# A helical minibinder against 7,8-dihydroneopterin aldolase

The starting design is a 71-residue minibinder that rests its second and third helices against a bacterial enzyme, 7,8-dihydroneopterin aldolase. Every structure and binding effect described here is computed rather than measured.

Target sequence: MDKILMKGMQFYGYHGVLQEEQILGQPFIIDIELYLPLSGAGINDSIDQTVHYGMVYEDVKAIVETRRFDLIEALAETIATEVLLNYPIVEEIKVQIQKPQAPVKGIFSYMGVEITRKR

Starting binder: GESERIFEAIIDVLLNPRPGVSAEEKIERMREEFSEVLGRPVSEEEAFRLLREHGRSAFVRVVNLRERERQ

Here is the predicted structure of the unmutated complex.
Amino acid sequence: MDKILMKGMQFYGYHGVLQEEQILGQPFIIDIELYLPLSGAGINDSIDQTVHYGMVYEDVKAIVETRRFDLIEALAETIATEVLLNYPIVEEIKVQIQKPQAPVKGIFSYMGVEITRKR
Amino acid sequence: GESERIFEAIIDVLLNPRPGVSAEEKIERMREEFSEVLGRPVSEEEAFRLLREHGRSAFVRVVNLRERERQ
């Protein structure tokens, strides 16, 4: 199935179980894939037959920046649920959240979650 | 060098929180502090990059300091 890619979106947020995460905040990196047929929009050059990813970007930004969750699993679930609700043409969404500053000892680029939700 | 100055800048912002500051205001404060310590303009994109490169060690340092104070 065709998809729209929204990769490497960076936001500052206050998600996490540690008090320091909730008070001090950290950057999060969000990747989204929106699954929908794109042939109609492509053949007809019609915005009504696709999703305006600029609007999705602002919706995701608002969720990440203004809401607070203990678990990035819950953040991802909320993003998936709200995007599917607000953009009925989308059949499936994949959401990846990266936490590059995860307060875990070790050498890594990030910790994160990735979920897929269908309508 | 620059890396040490950026690390200390992140530490200073983390140790001096301002109540009620939005996420957008927090990243802007980071950007301003980085611009000052580097002596040149820093974009929001570069501020996120510097946080990705240096922020984890600074964040862990602050977490450890706060835990020791709690003990």

Helix 3 covers the most ground. At one end, binder Phe48 and Arg52 lie against the target's strands. In the middle, binder Arg56 reaches into the target loop running from Pro100 to Phe108. Farther along, binder Phe59, Val63 and Arg66 meet the target helix that carries Glu20. Helix 2 supplies another patch, where binder Ala23, Lys26 and Ile27 gather around target Tyr12.

Each variant is built on the best design so far, called the parent sequence, and is compared with it.

## Helix 3 across the target's strands

The binder with Phe48Leu is predicted to be a weaker hit than the parent sequence. Phe48, in helix 3, lies against target Gln10, Phe11 and Pro27, and with leucine there the binder cannot be placed reliably on the target. Leucine is still hydrophobic, but probably covers this patch less well than a broad, flat ring. Phe48 stays.

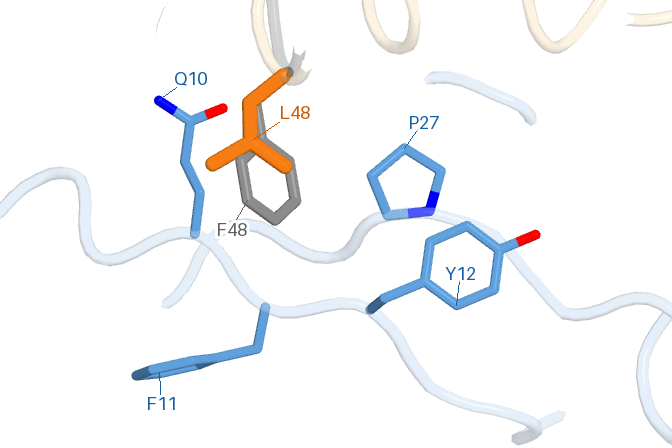
Phe48Leu laid onto the parent's pose, with the old side chain in gray, the new one in orange, and target Gln10, Phe11, Tyr12 and Pro27 in blue. These views use one predicted model apiece and draw its polar contacts as dashes; a bond that most other predictions lack is treated as absent in the text.

Introducing Leu51His, one turn along the helix, greatly decreases predicted affinity. The backbone of Leu51 forms a hydrogen bond with target Gln101, whereas the variant has no dependable pose. Histidine has the same backbone atoms, so any harm to that bond would be indirect, perhaps from a side chain whose shape fits poorly. Leucine is retained.

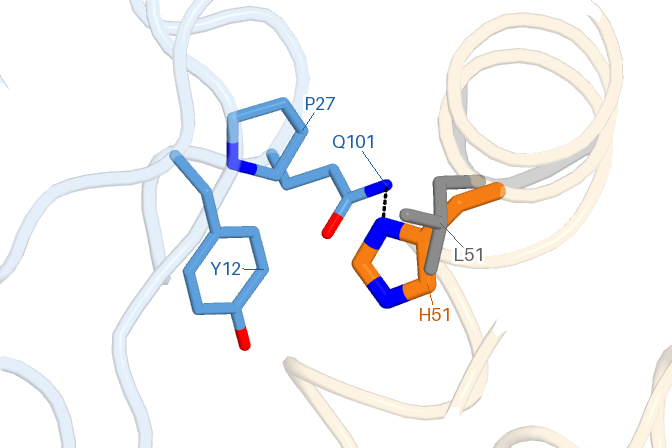
Leu51His beside target Tyr12, Pro27 and Gln101.

Arg52Glu, when placed in the parent sequence, shifts modelled binding unfavorably. The helix 3 arginine leans on target Ile29, and how the glutamate variant sits is uncertain. The substitution both shortens the side chain and reverses its charge, but Arg52 has no salt bridge with the target to lose, so the contacts leave the cause open. The substitution is dropped.

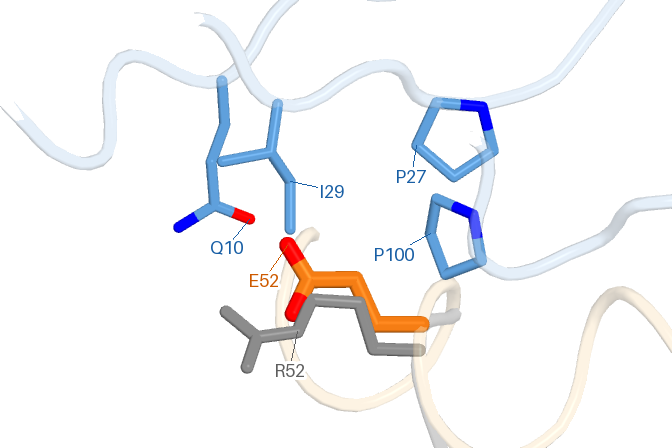
Arg52Glu overlaid on the parent's pose, near target Gln10, Pro27, Ile29 and Pro100.

## Around target Leu24 and Ile29

The Leu14Phe variant's predicted affinity is about the same as that of the parent sequence. Binder Leu14, in helix 1, only grazes target Tyr12 and Leu24, while the larger phenylalanine settles against Leu24. A closer hydrophobic contact does not always bring a computed benefit, and the parent sequence keeps its leucine.

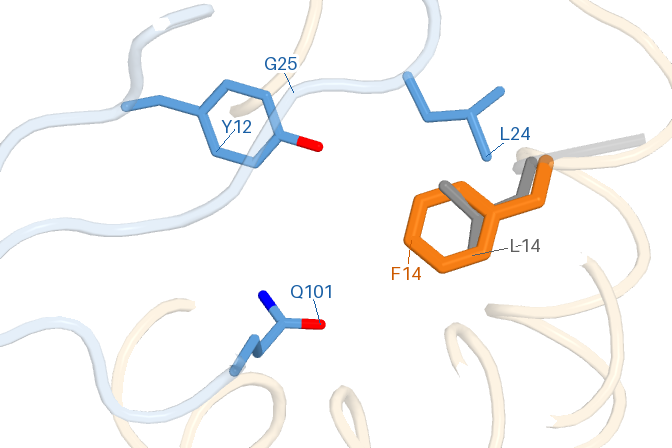
Leu14Phe with target Tyr12, Leu24, Gly25 and Gln101.

With Arg52His in helix 3, the binder is expected to be a much weaker hit. Arginine's long, flexible chain reaches target Ile29, and replacing it with a short, rigid ring leaves no trustworthy model of the complex. Reach or positive charge may matter, though the contacts do not explain why histidine fares worse than glutamate. Arg52 remains.

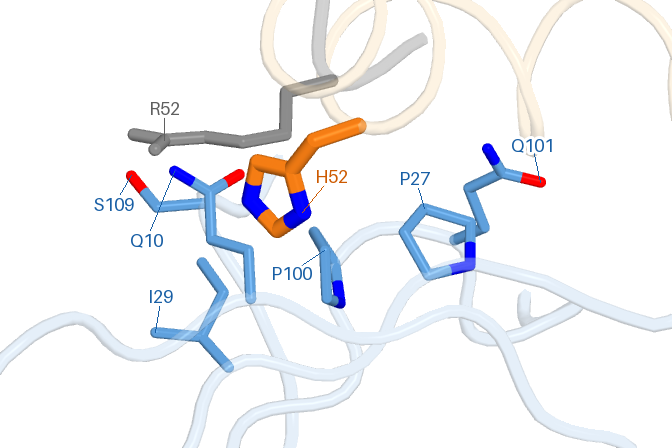
Arg52His laid onto the parent's pose, with target residues including Pro27, Ile29, Pro100 and Gln101.

## The target loop around Pro103

Introducing Val60Leu into helix 3 increases the binder's predicted affinity. Valine makes no consistent contact with the target, but leucine, one carbon longer, reaches the nonpolar ring of target Pro103. Near the end of the helix, binder Arg70 also gains a hydrogen bond to target Gln19. The added packing is a plausible source of the gain, possibly helped by that bond. Val60Leu becomes part of the parent sequence.

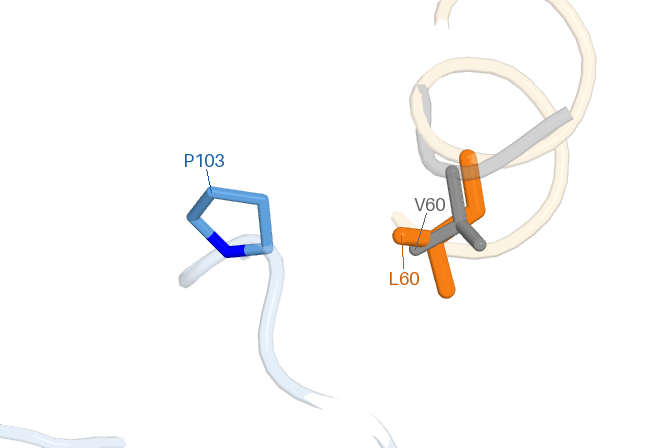
Val60Leu next to target Pro103.

Arg56His, placed in this new parent sequence, shifts computed binding sharply for the worse. Arg56 lies against target Gln101 and Phe108 and hydrogen bonds to the backbone of target Ala102, Val104 and Gly106. Arginine suits such a loop because its tip can donate hydrogen bonds in several directions. Histidine probably lacks the length and the donors to do likewise. The variant has no reliable placement and is set aside.

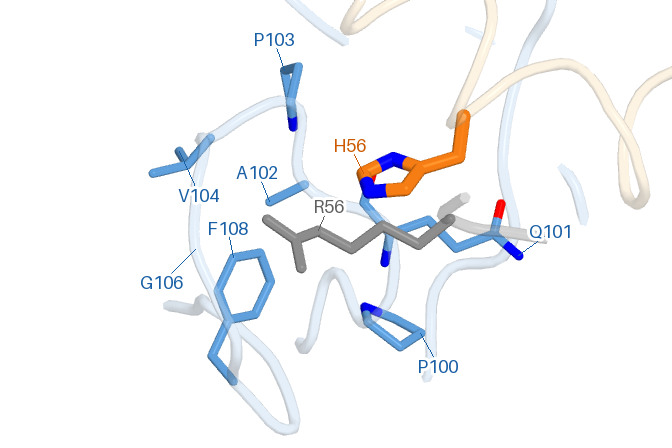
Arg56His at the target loop, including Gln101, Ala102, Val104, Gly106 and Phe108.

## The surface around target Tyr12 and Pro27

The Ala23Tyr variant's modelled affinity is far lower than that of the parent sequence. The small helix 2 alanine tucks against target Tyr12 and Glu65. Tyrosine instead meets target Tyr14 and Arg68, and the whole binder shifts.

In the new pose, binder Ile10 touches target Leu24, and binder Leu14 touches target Glu20 and Ile23. However, binder Lys26 comes off target Tyr12, and binder Glu24 loses its salt bridge to target Lys61, along with an unfavorable approach to target Glu65. The likely reading is that the original pose has no room for a ring here, and the new contacts do not make up for the move. Ala23 is kept.

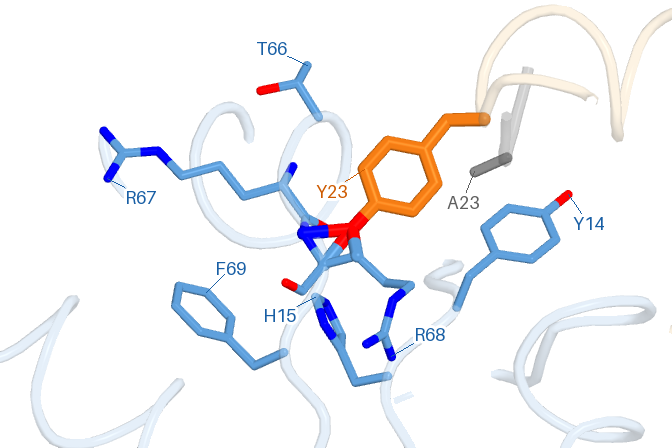
Ala23Tyr with the parent binder laid onto the new pose, near target residues including Tyr14, His15 and Arg68.

The binder with Phe48Asp is a far weaker predicted hit than the parent sequence. A short, charged side chain replaces the ring that covers target Gln10, Phe11 and Pro27, and no convincing pose emerges. Burying a carboxylate is costly, which may explain why aspartate is a larger setback than leucine, a residue that at least preserves the nonpolar character. Phenylalanine stays.

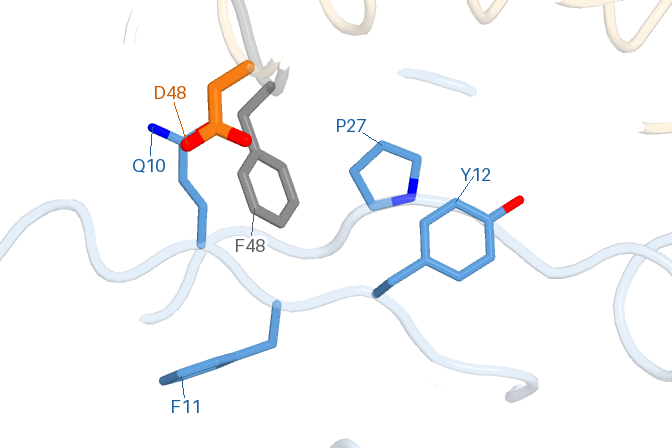
Phe48Asp overlaid on the parent's pose, beside target Gln10, Phe11, Tyr12 and Pro27.

Introducing Leu51Ile decreases computed affinity. In the current parent sequence, Leu51 rests on target Pro27 as well as making its backbone hydrogen bond to target Gln101. Isoleucine keeps the packing but loses the bond, perhaps because branching next to the backbone changes how the helix sits. Together with the histidine result, this suggests a site that is sensitive to shape. Leu51 is retained.

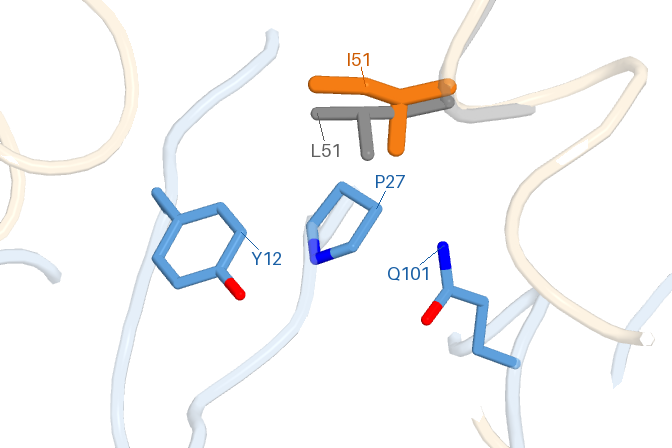
Leu51Ile among target Tyr12, Pro27 and Gln101.

Ile27Tyr, when placed in helix 2 of the parent sequence, has a strongly unfavorable effect on predicted binding. Isoleucine presses against the ring of target Tyr12, while the variant's position on the target is unresolved. A longer side chain with a polar tip may simply not fit the space. The substitution is not carried forward.

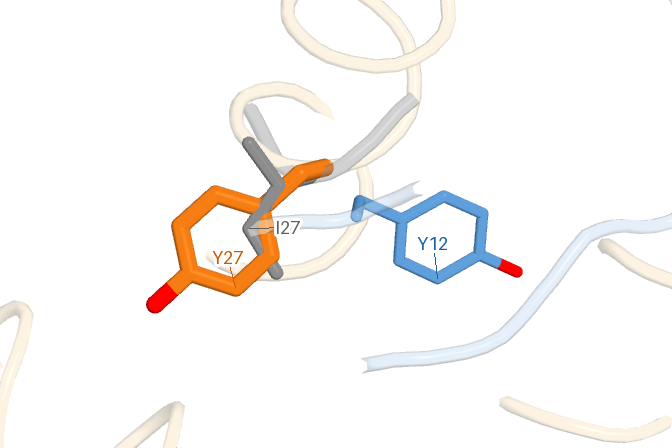
Ile27Tyr laid onto the parent's pose, next to target Tyr12.

## Along the target helix from Gln19 to Leu24

The Phe59Leu variant's expected affinity is much lower than that of the parent sequence. From helix 3, Phe59 contacts Glu20, Glu21 and Leu24 on the target's helix and Pro103 on its loop. Leucine is probably too small to span helix and loop in the same way, although the variant gives no firm pose in which to check this. Phe59 remains.

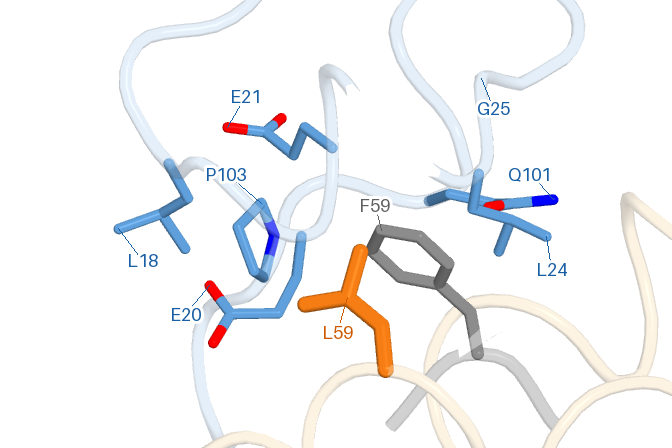
Phe59Leu with target residues including Glu20, Glu21, Leu24 and Pro103.

The binder carrying Arg70Gln is modelled as a far weaker hit. Although Arg70 is the binder's next-to-last residue, it hydrogen bonds to target Gln19 and forms a salt bridge with target Glu20. Glutamine, shorter and neutral, holds no lasting contact with the target. Polarity alone seems insufficient without arginine's reach and positive charge, and Arg70 is kept.

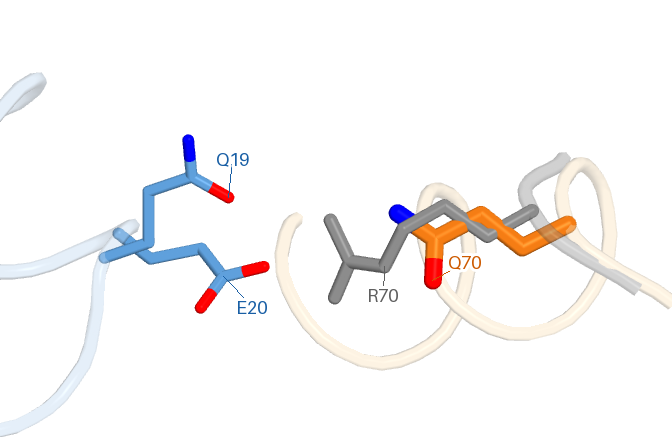
Arg70Gln near target Gln19 and Glu20.

Introducing Lys26Ile into helix 2 steeply decreases predicted affinity. Lysine does double duty here, lying along target Tyr12 and hydrogen bonding to the backbone of target Leu24. Isoleucine offers a nonpolar surface but has neither the length nor the terminal amine, which may be why the variant finds no dependable pose. Lysine stays.

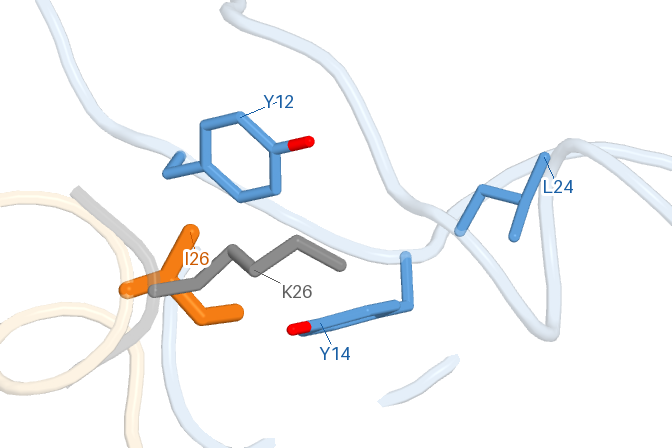
Lys26Ile overlaid on the parent's pose, with target Tyr12, Tyr14 and Leu24.

## Both ends of the helix 3 interface

Arg52Leu, placed in the parent sequence, moves computed binding in an unfavorable direction. In this parent, Arg52 only brushes target Ile29. Leucine sits against target Tyr12 and Pro27 and makes a backbone hydrogen bond to target Gln101, but binder Phe48 loses its own contact with Pro27. The new interactions may thus come at a neighbor's expense. Arginine is retained, though its light contact does not explain its advantage over every replacement tried.

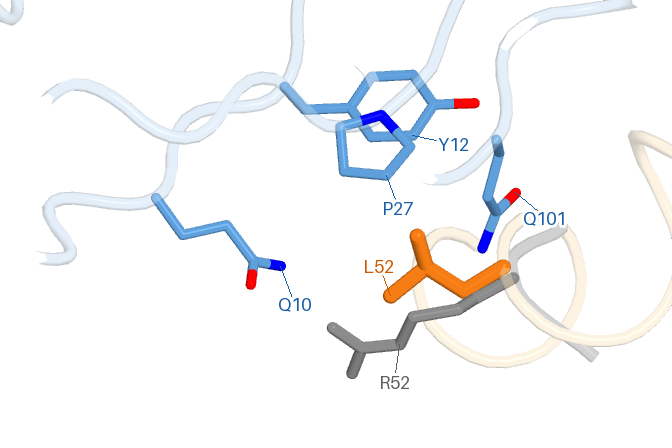
Arg52Leu with the parent binder laid onto the new pose, beside target Gln10, Tyr12, Pro27 and Gln101.

The Arg70Glu variant's predicted affinity falls far below that of the parent sequence. Glutamate replaces the arginine that engages target Gln19 and Glu20, and the binder can no longer be positioned with confidence. Repulsion from Glu20 could contribute, but neutral glutamine is also very costly, so losing arginine's interactions is the simpler explanation for both. The parent sequence is unchanged.

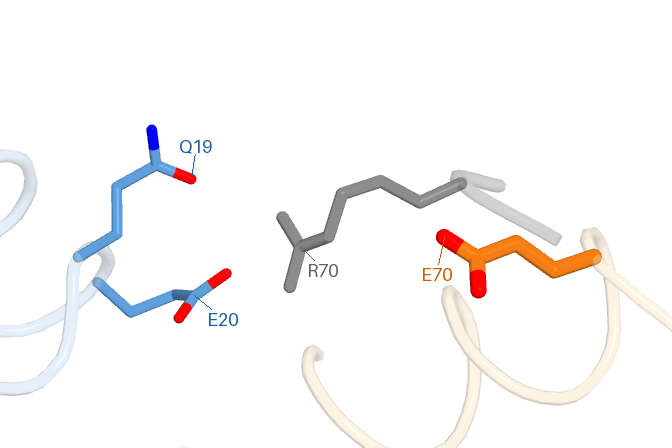
Arg70Glu laid onto the parent's pose, near target Gln19 and Glu20.

## Helix 2 beside target Tyr12

The binder with Met30Tyr is predicted to be a much stronger hit than the parent sequence. Methionine scarcely reaches target Tyr12, whereas tyrosine packs against it. Elsewhere, binder Leu14 in helix 1 and Pro17 in the following loop both gain contact with target Leu24. The rigid aromatic ring probably gives Tyr12 a broader partner than flexible methionine does, and it may help seat that side of the binder. Met30Tyr is carried forward.

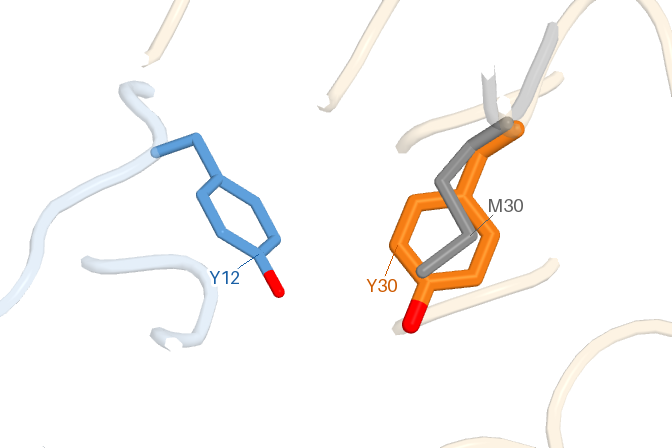
Met30Tyr beside target Tyr12.

## The interface as a whole

The best design overall is Val60Leu + Met30Tyr. Its predicted binding is far better than that of the starting design, and its interface is modelled with confidence.

Final binder: GESERIFEAIIDVLLNPRPGVSAEEKIERYREEFSEVLGRPVSEEEAFRLLREHGRSAFLRVVNLRERERQ

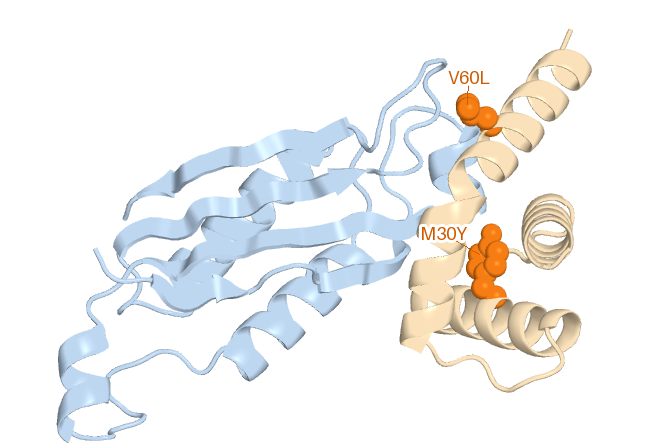
The final complex, with the target in pale blue, the binder in pale orange, and the Val60Leu + Met30Tyr side chains as orange spheres.

The predictions favor a binder that surrounds target Tyr12 with side chains of well-matched size: a small alanine at 23, a lysine at 26 that also reaches the backbone of target Leu24, a compact isoleucine at 27 and an aromatic tyrosine at 30. Nearby, binder Leu14 and Pro17 cover target Leu24, with no evident gain from a ring at 14.

On helix 3, they favor phenylalanine at 48 against the target's strands and at 59 between its helix and loop, with leucines at 51 and 60 against target Pro27 and Pro103. Arginine is preferred at binder position 56 for the loop's backbone, at 70 for target Gln19 and Glu20, and, for less clear reasons, at 52.

The computed results argue against bulky rings at binder positions 23 and 27, giving up the rings at 48 and 59, reshaping Leu51, or replacing the long, positive side chains at 26, 52, 56 and 70. They favor preserving those contacts and adding nonpolar or aromatic surface where the binder falls just short of target Tyr12 and Pro103.